Reshaping a minibinder against a staphylococcal helix-turn-helix protein

The binder covered a mostly helical, hydrophobic surface, fringed with charged side chains, on a sigma factor-like helix-turn-helix DNA-binding protein from the Staphylococcus intermedius group.

The target, possibly one domain of the full protein: MTTTPLDTSANQLKDMSTSHLNLMLEDIIRTLKPTHRTWFRFYLQGYQQKEIQQLMQVSATTVRKYKIATFRHIKQVLTQDDLKKGF

The starting binder, 93 residues long: SAEEAYRKLSSIVERMTDEEAVILLVALLFIAKRRGESQSGNSVISVLIPVFGERVLDDPRIESVFRALGMHEDYLELKREFEERMRREREAQ

Computed backbone of the complex, before any changes:
Amino acid sequence: MTTTPLDTSANQLKDMSTSHLNLMLEDIIRTLKPTHRTWFRFYLQGYQQKEIQQLMQVSATTVRKYKIATFRHIKQVLTQDDLKKGF
Amino acid sequence: SAEEAYRKLSSIVERMTDEEAVILLVALLFIAKRRGESQSGNSVISVLIPVFGERVLDDPRIESVFRALGMHEDYLELKREFEERMRREREAQ
């Protein structure tokens, strides 16, 4: 049987397994403060804001603050030359 | 599988603003480069295209996030590759 060259786009999608995605997400998580880590792990699992409030025993305002601070932190890590090494 | 990973990432990103989504996806790009995965292909680009579609080309907010991250050249390369793919599709018709 003649092998067709594998479609590069389809093969590249197959290079990112769930295990690889989880490892990369964990690398991001390691840059966060412990409280923001806990929040982000719940968030990535699909928990809604009210569920996270209950799991972490915090207010809705606090959950919103965790989200804002987490993405601000990730953005800061990405925009500074020294912090690009932090991943 | 890759389809499962894509579905998981898409479901995570759907709950975000565009800025948050770009920040996460760009962070994944840097991690992929650090782990050597960018040498094996365009794994993050493959995720960006299904998530954002043509908005990568047309939405100045997406370009602004890349620029703020110091990745404006990476954005231009992504845009060029997407435009080339569209040209090939027109020729195939």
């Amino acid at each position: 049987m003649t092998t067709t060259p594998l479609d590069t786009s389809a093969n590249q999608l197959k290079d990112m397994s769930t295990s690889h995605l989880n490892l990369m997400l964990e690398d991001i998580i390691r840059t966060l403060k412990p409280t923001h880590r806990t929040w982000f792990r719940f968030y990535l699992q699909g928990y809604q804001q009210k569920e996270i409030q209950q799991l972490m025993q915090v207010s809705a305002t606090t959950v919103r603050k965790y989200k804002i601070a987490t993405f601000r932190h990730i953005k800061q890590v990405l925009t500074q030359d020294d912090l690009k090494k932090g991943f | 599988s890759a389809e499962e990973a894509y579905r998981k990432l898409s479901s995570i990103v759907e709950r975000m603003t565009d800025e948050e989504a770009v920040i996460l996806l760009v962070a994944l790009l840097f991690i992929a480069k650090r782990r050597g995965e960018s040498q094996s292909g365009n794994s993050v680009i493959s995720v960006l295209i299904p998530v954002f579609g043509e908005r990568v080309l047309d939405d100045p907010r997406i370009e602004s996030v890349f620029r703020a991250l110091g990745m404006h050249e990476d954005y231009l390369e992504l845009k060029r590759e997407f435009e080339e793919r569209m040209r090939r599709e027109r020729e195939a018709q």

The binder's first helix lay along target M16, S17, L21 and L44. Its second ran across target M24, I28, F71 and L78, forming salt bridges with K67, K75 and D27. All structures and effects on binding here were computed, and none was tested by experiment. Each step added binder mutations to the baseline, the best design so far.

1. R15→V/V26→L. Binder R15 had rested on target G46 and hydrogen-bonded to the Y47 backbone, while V26 touched target L78. Predicted affinity fell sharply, and the model could not place the binder reliably. Valine has no side-chain donor for that hydrogen bond, a plausible cause, although the two mutations were not separated.

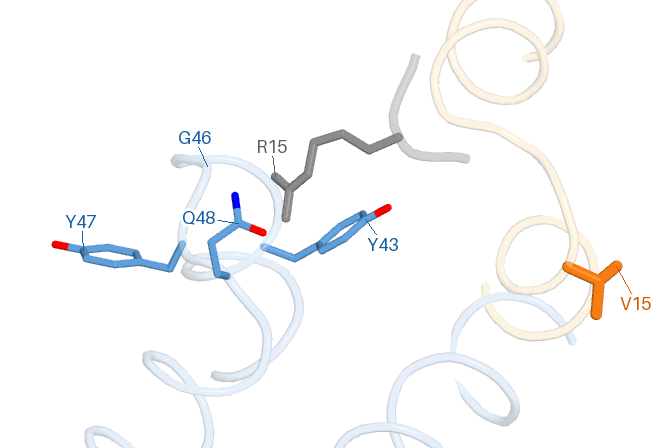
R15→V overlaid on the earlier pose near target Y43, G46, Y47 and Q48, with the old side chain gray, the new one orange and target residues blue. Here and below, any dashes link polar atoms that lie close in one sampled model; the text follows the consensus of the predictions, so the two can differ.

2. E20→L/R34→V. Binder E20 had paired with target K67 and leaned on F71, whereas R34 only grazed target G86 and F87. The variant was far inferior by the score, with no dependable binding geometry. A hydrophobic group may have been a poor substitute for an acid beside the target's lysine.

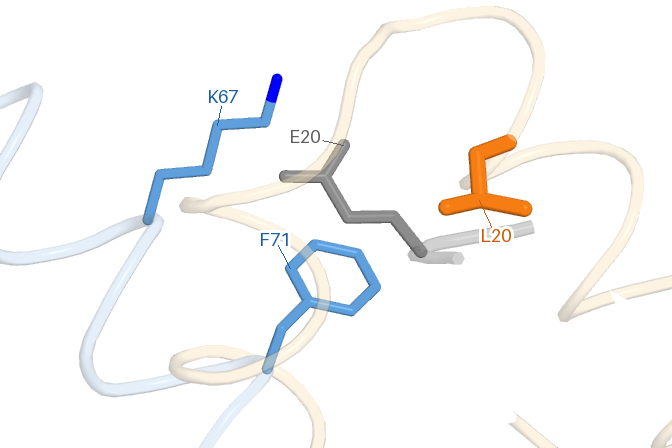
E20→L overlaid on the earlier pose, with target K67 and F71.

3. M16→F/E37→I. Both sat in binder loops, M16 against target Y43 and F71, and E37 just brushing target H20. Predicted affinity dropped steeply, and the pose became uncertain. A rigid ring may have fitted between the target's aromatics less easily than flexible methionine, but isoleucine could also have been responsible.

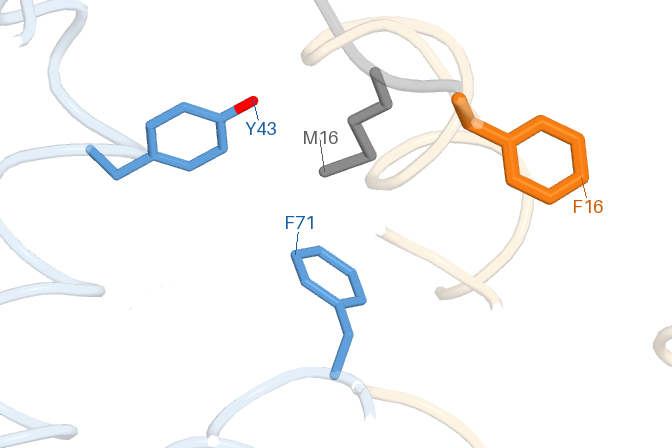
M16→F overlaid on the earlier pose, with target Y43 and F71.

4. M16→F/A27→E. The same change beside target Y43 and F71 was paired with one at binder A27, which nestled against target I28 and L78. By the score this was far inferior, and no convincing complex emerged. Glutamate probably brought unwelcome bulk and charge to a hydrophobic spot, though its effect was mixed with that of F16.

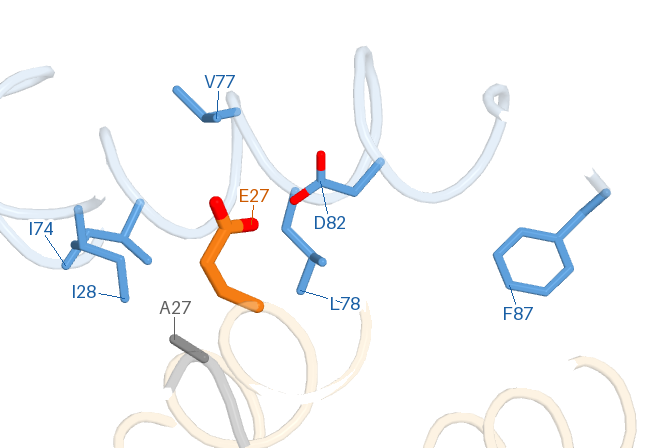
A27→E among target I28, I74, V77, L78, D82 and F87.

5. E37→Y/G41→L. Binder E37 had scarcely reached target H20, and G41, in the third helix, had no stable partner on the target. Predicted affinity rose, and this became the baseline. Y37 lay against target H20 and M24, while L41 stayed out of steady contact. The pose shifted, bringing binder Y6 onto target L21 and parting binder A2 from L13 and K14, and A27 from I28. The new ring's coverage of nonpolar surface was a likely benefit, though L41 may have helped indirectly.

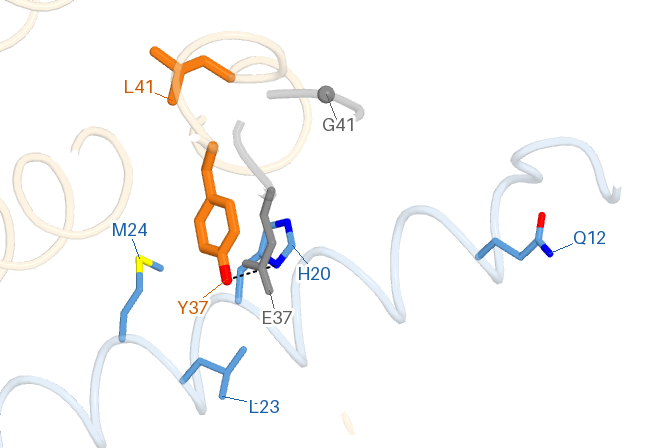
E37→Y/G41→L near target Q12, H20, L23 and M24.

6. F30→L/R34→K. In the new baseline, binder F30 touched target L83 and R34 had no lasting contact. Predicted affinity held about level, so the baseline stayed. L30 met target T79, and K34 formed a salt bridge with target D82. Binder Y6, however, left target S17 and L21, and binder I23 left F71, so gains and losses may have cancelled.

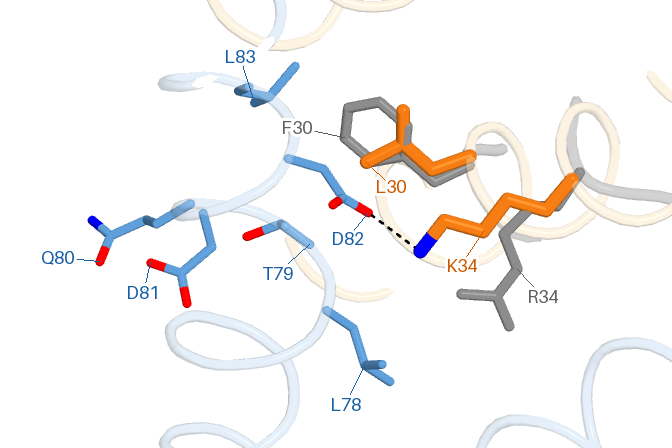
F30→L/R34→K beside the target stretch from L78 to L83.

7. A27→N/I31→M. Binder A27 had touched target L78, and I31 had covered target M24, D27 and I28. The pair proved inferior by the score. M31 kept the same partners, while N27 reached target I28, I74 and L78 and hydrogen-bonded to the I74 backbone. The added contacts perhaps failed to repay the cost of burying a polar amide among hydrophobic side chains.

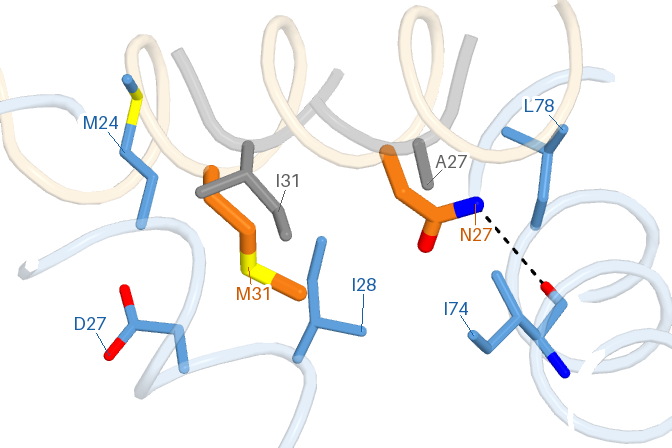
A27→N/I31→M with target M24, D27, I28, I74 and L78.

8. Y6→Q/M16→F. Binder Y6 had hydrogen-bonded to the backbone of target S17 and T18 and rested on T18 and L21, while binder M16 touched target F71. Predicted affinity fell. Q6 held no steady contact, and binder K8 lost target Q45. F16 lay against both target Y43 and F71, so a ring could fit there in this baseline, and losing the tyrosine seemed the likelier cost.

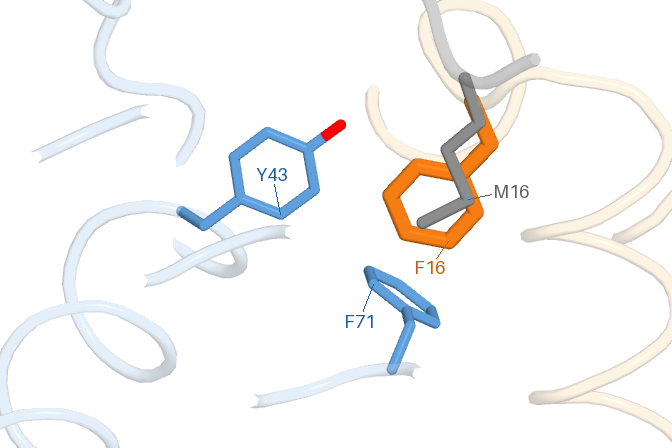
M16→F with target Y43 and F71.

9. R34→Y/R35→E. Binder R34 had no regular partner, but R35 touched target L23 and formed a salt bridge with D27, despite the nearby positive charge of target R30. A large fall in predicted affinity followed. Y34 only skimmed target D82, and E35 put a negative charge beside target D27. Turning attraction into repulsion probably outweighed the contact that binder A27 regained with target I28.

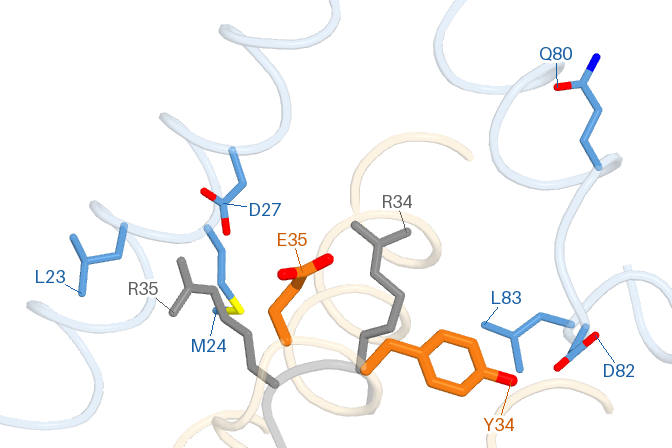
R34→Y/R35→E with target L23, M24, D27, Q80, D82 and L83.

10. E20→D/K33→E. Binder E20 had bridged to target K67 and touched F71, while K33 made no consistent contact. The score hardly moved, and the baseline was retained. The shorter D20 kept F71 but lost the salt bridge, binder M16 slipped off F71, and E33 found no partner. The bridge itself thus appeared dispensable, at least with an acid still in that position.

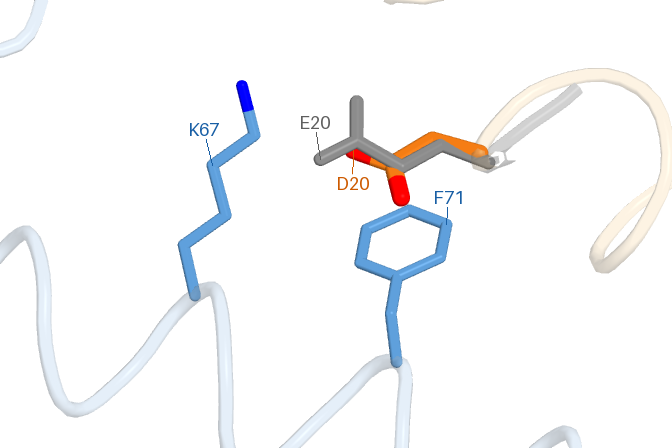
E20→D with target K67 and F71.

11. L24→F/Q39→M. Binder L24 had only just reached target I28, F40 and F71, and the loop residue Q39 had no steady contact. This variant was superior by the score and became the baseline. F24 settled against target L25, I28, F40 and L44, and M39 against target M16. As the pose shifted, binder A5 gained target M16 and S17, binder Y6 traded S17 and L21 for L13, and binder K8 left Q45. Both new side chains plausibly filled underused hydrophobic space, and neither could be credited alone.

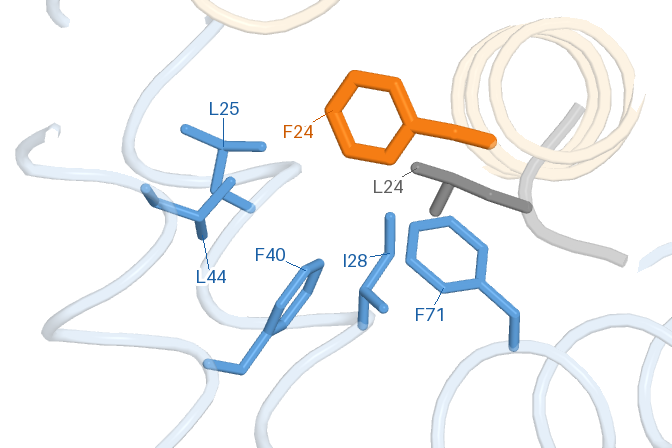
L24→F among target L25, I28, F40, L44 and F71.

12. A2→M/M16→Y. Binder A2, near the start of the first helix, had touched target K14, and binder M16 lay against target Y43 and F71. Predicted affinity fell a long way, and the binder's placement became unreliable. Tyrosine's ring and hydroxyl may have been awkward between those aromatics, but without a trustworthy structure the cause remained open.

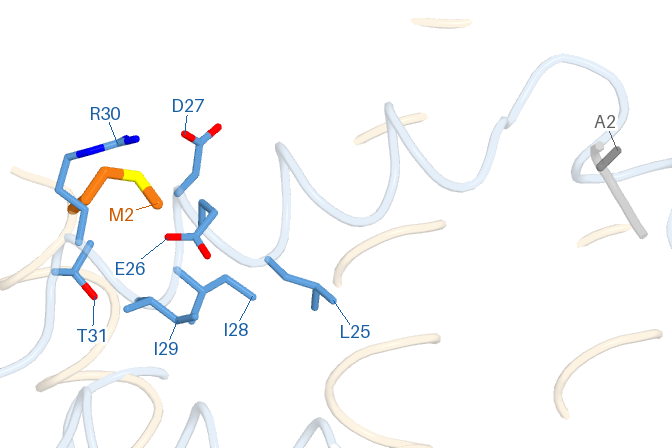
A2→M overlaid on the earlier pose, with the target stretch from L25 to T31.

13. R15→H/I31→E. Binder R15 had touched target G46 and hydrogen-bonded to Y47's backbone and, through its own backbone, to target Y43. Binder I31 covered target M24, D27 and I28. The result was far inferior by the score and lacked a credible pose. Histidine lacks arginine's reach, and glutamate would put an acid beside target D27, so either could have done the damage.

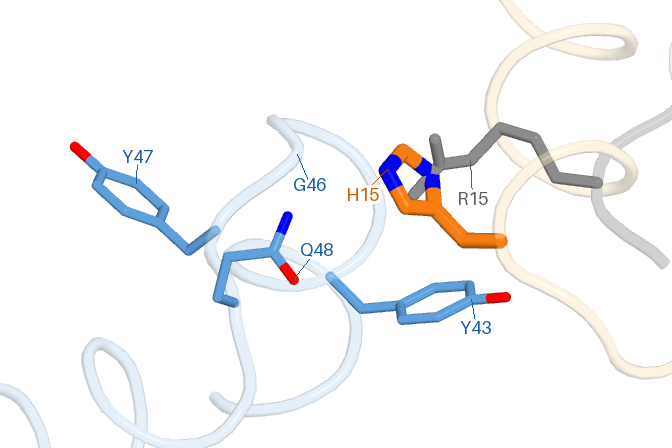
R15→H near target Y43, G46, Y47 and Q48.

14. D18→S/V26→Q. In the binder's second helix, D18 had no persistent contact and V26 touched target L78. Predicted affinity rose, giving a new baseline. S18 still had no partner, and Q26 kept L78. The pose shifted: binder Y6 moved from target L13 to M16, binder I23 gained F71, and binder S38 formed a backbone-to-backbone hydrogen bond with target M16. Binder F24 lost target F40, and R15 lost its own backbone's bond to target Y43. Contacts at the mutated sites did not explain the gain, which may have come from this repositioning.

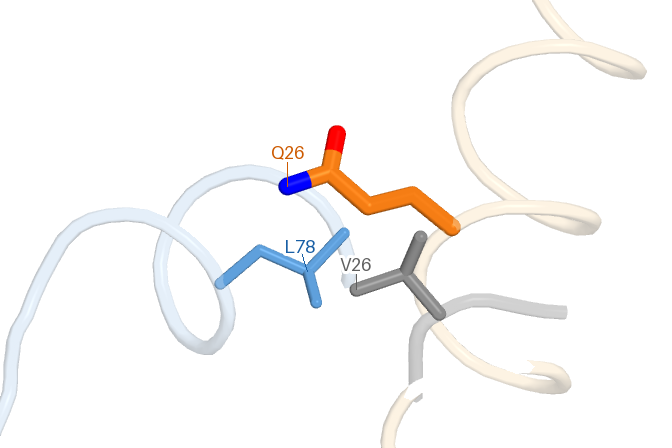
V26→Q beside target L78.

15. E4→D/F30→L. Binder E4 had lightly brushed target T18, and F30 now rested on target K84 and F87. Predicted affinity was essentially unchanged, and the baseline stood. D4 still brushed T18, while L30 merely grazed target L78. As in step 6, the ring at position 30 seemed to contribute little.

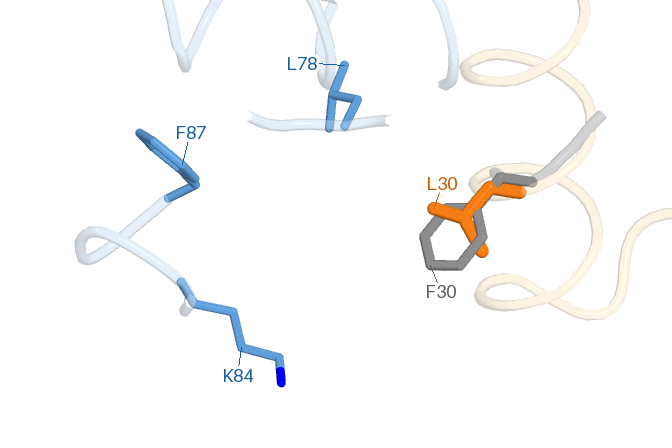
F30→L with target L78, K84 and F87.

16. A27→I/L28→N. Binder A27 had been tucked against target I28, L78 and F87, and L28 made glancing contact with target L21, M24 and L25. The score marked this variant as far inferior, and its pose was doubtful. Isoleucine may have crowded a site suited to alanine, while asparagine brought a polar group to a hydrophobic face.

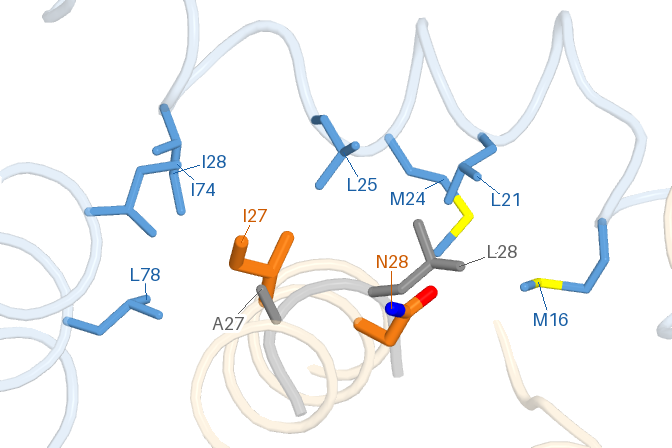
A27→I/L28→N with target M16, L21, M24, L25, I28, I74 and L78.

17. Y6→F/E81→S. Binder Y6 had hydrogen-bonded to target D15 and rested on D15 and M16, while E81, in the fifth helix, had no steady contact. Predicted affinity declined. F6 moved to target L13 and S81 remained without a partner. In the shifted pose, binder M16 gained target Y43 and F24 regained F40. Together with step 8, this suggested that position 6 benefited from both the ring and its hydroxyl.

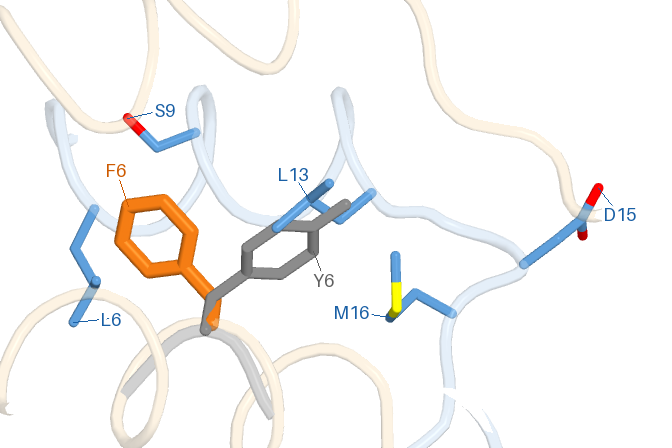
Y6→F near target L6, S9, L13, D15 and M16.

18. E20→A/S40→V. Binder E20 had lain against target K67 and F71, forming a salt bridge with the lysine, and the backbone of binder S40 hydrogen-bonded to target D15. Predicted affinity plunged, with no well-defined complex. Alanine removed the charge and most of the packing surface that aspartate had preserved in step 10, though branched valine may also have distorted the loop.

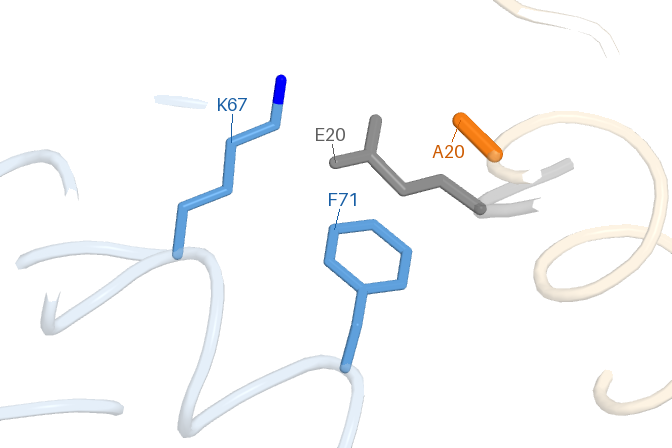
E20→A overlaid on the earlier pose, with target K67 and F71.

The best design was the one from step 14, carrying D18→S/L24→F/V26→Q/E37→Y/Q39→M/G41→L. It was far superior to the start by the score, and its interface was modeled with confidence.

Its sequence: SAEEAYRKLSSIVERMTSEEAVIFLQALLFIAKRRGYSMSLNSVISVLIPVFGERVLDDPRIESVFRALGMHEDYLELKREFEERMRREREAQ

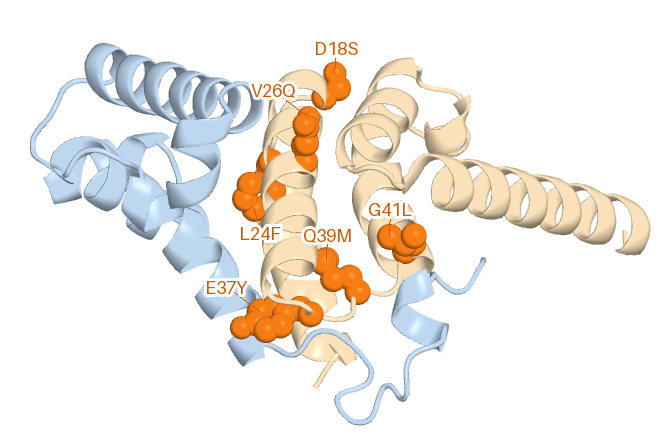
The whole final complex, with the target pale blue, the binder pale orange and the side chains that differ from the start as orange spheres.

Although paired mutations left individual effects uncertain, the predictions favored generous hydrophobic coverage of this target. That meant an aromatic at binder 24 against target L25 and I28, tyrosine at 37 over target H20 and M24, and methionine at 39 on target M16. Binder I23 and I31 covered the target's F71 and I28 regions, with a small alanine at 27 between them.

Around this core, the predictions favored tyrosine at binder 6 beside target D15, arginine at 15 reaching the target backbone at Y43 and Y47, an acid at 20 near target K67, and arginine at 35 facing target D27. The binder loop at S38 and S40 added hydrogen bonds along target K14 to M16. Position 30 accepted leucine, and 26 accommodated glutamine.

The changes to avoid, judging by the variants that contained them, were anything larger at binder 27, acids at 31 or 35 near target D27, nonpolar replacements at 20, and the loss of Y6 or R15. Aromatics at binder 16 appeared only in inferior variants, leaving methionine the safer predicted choice.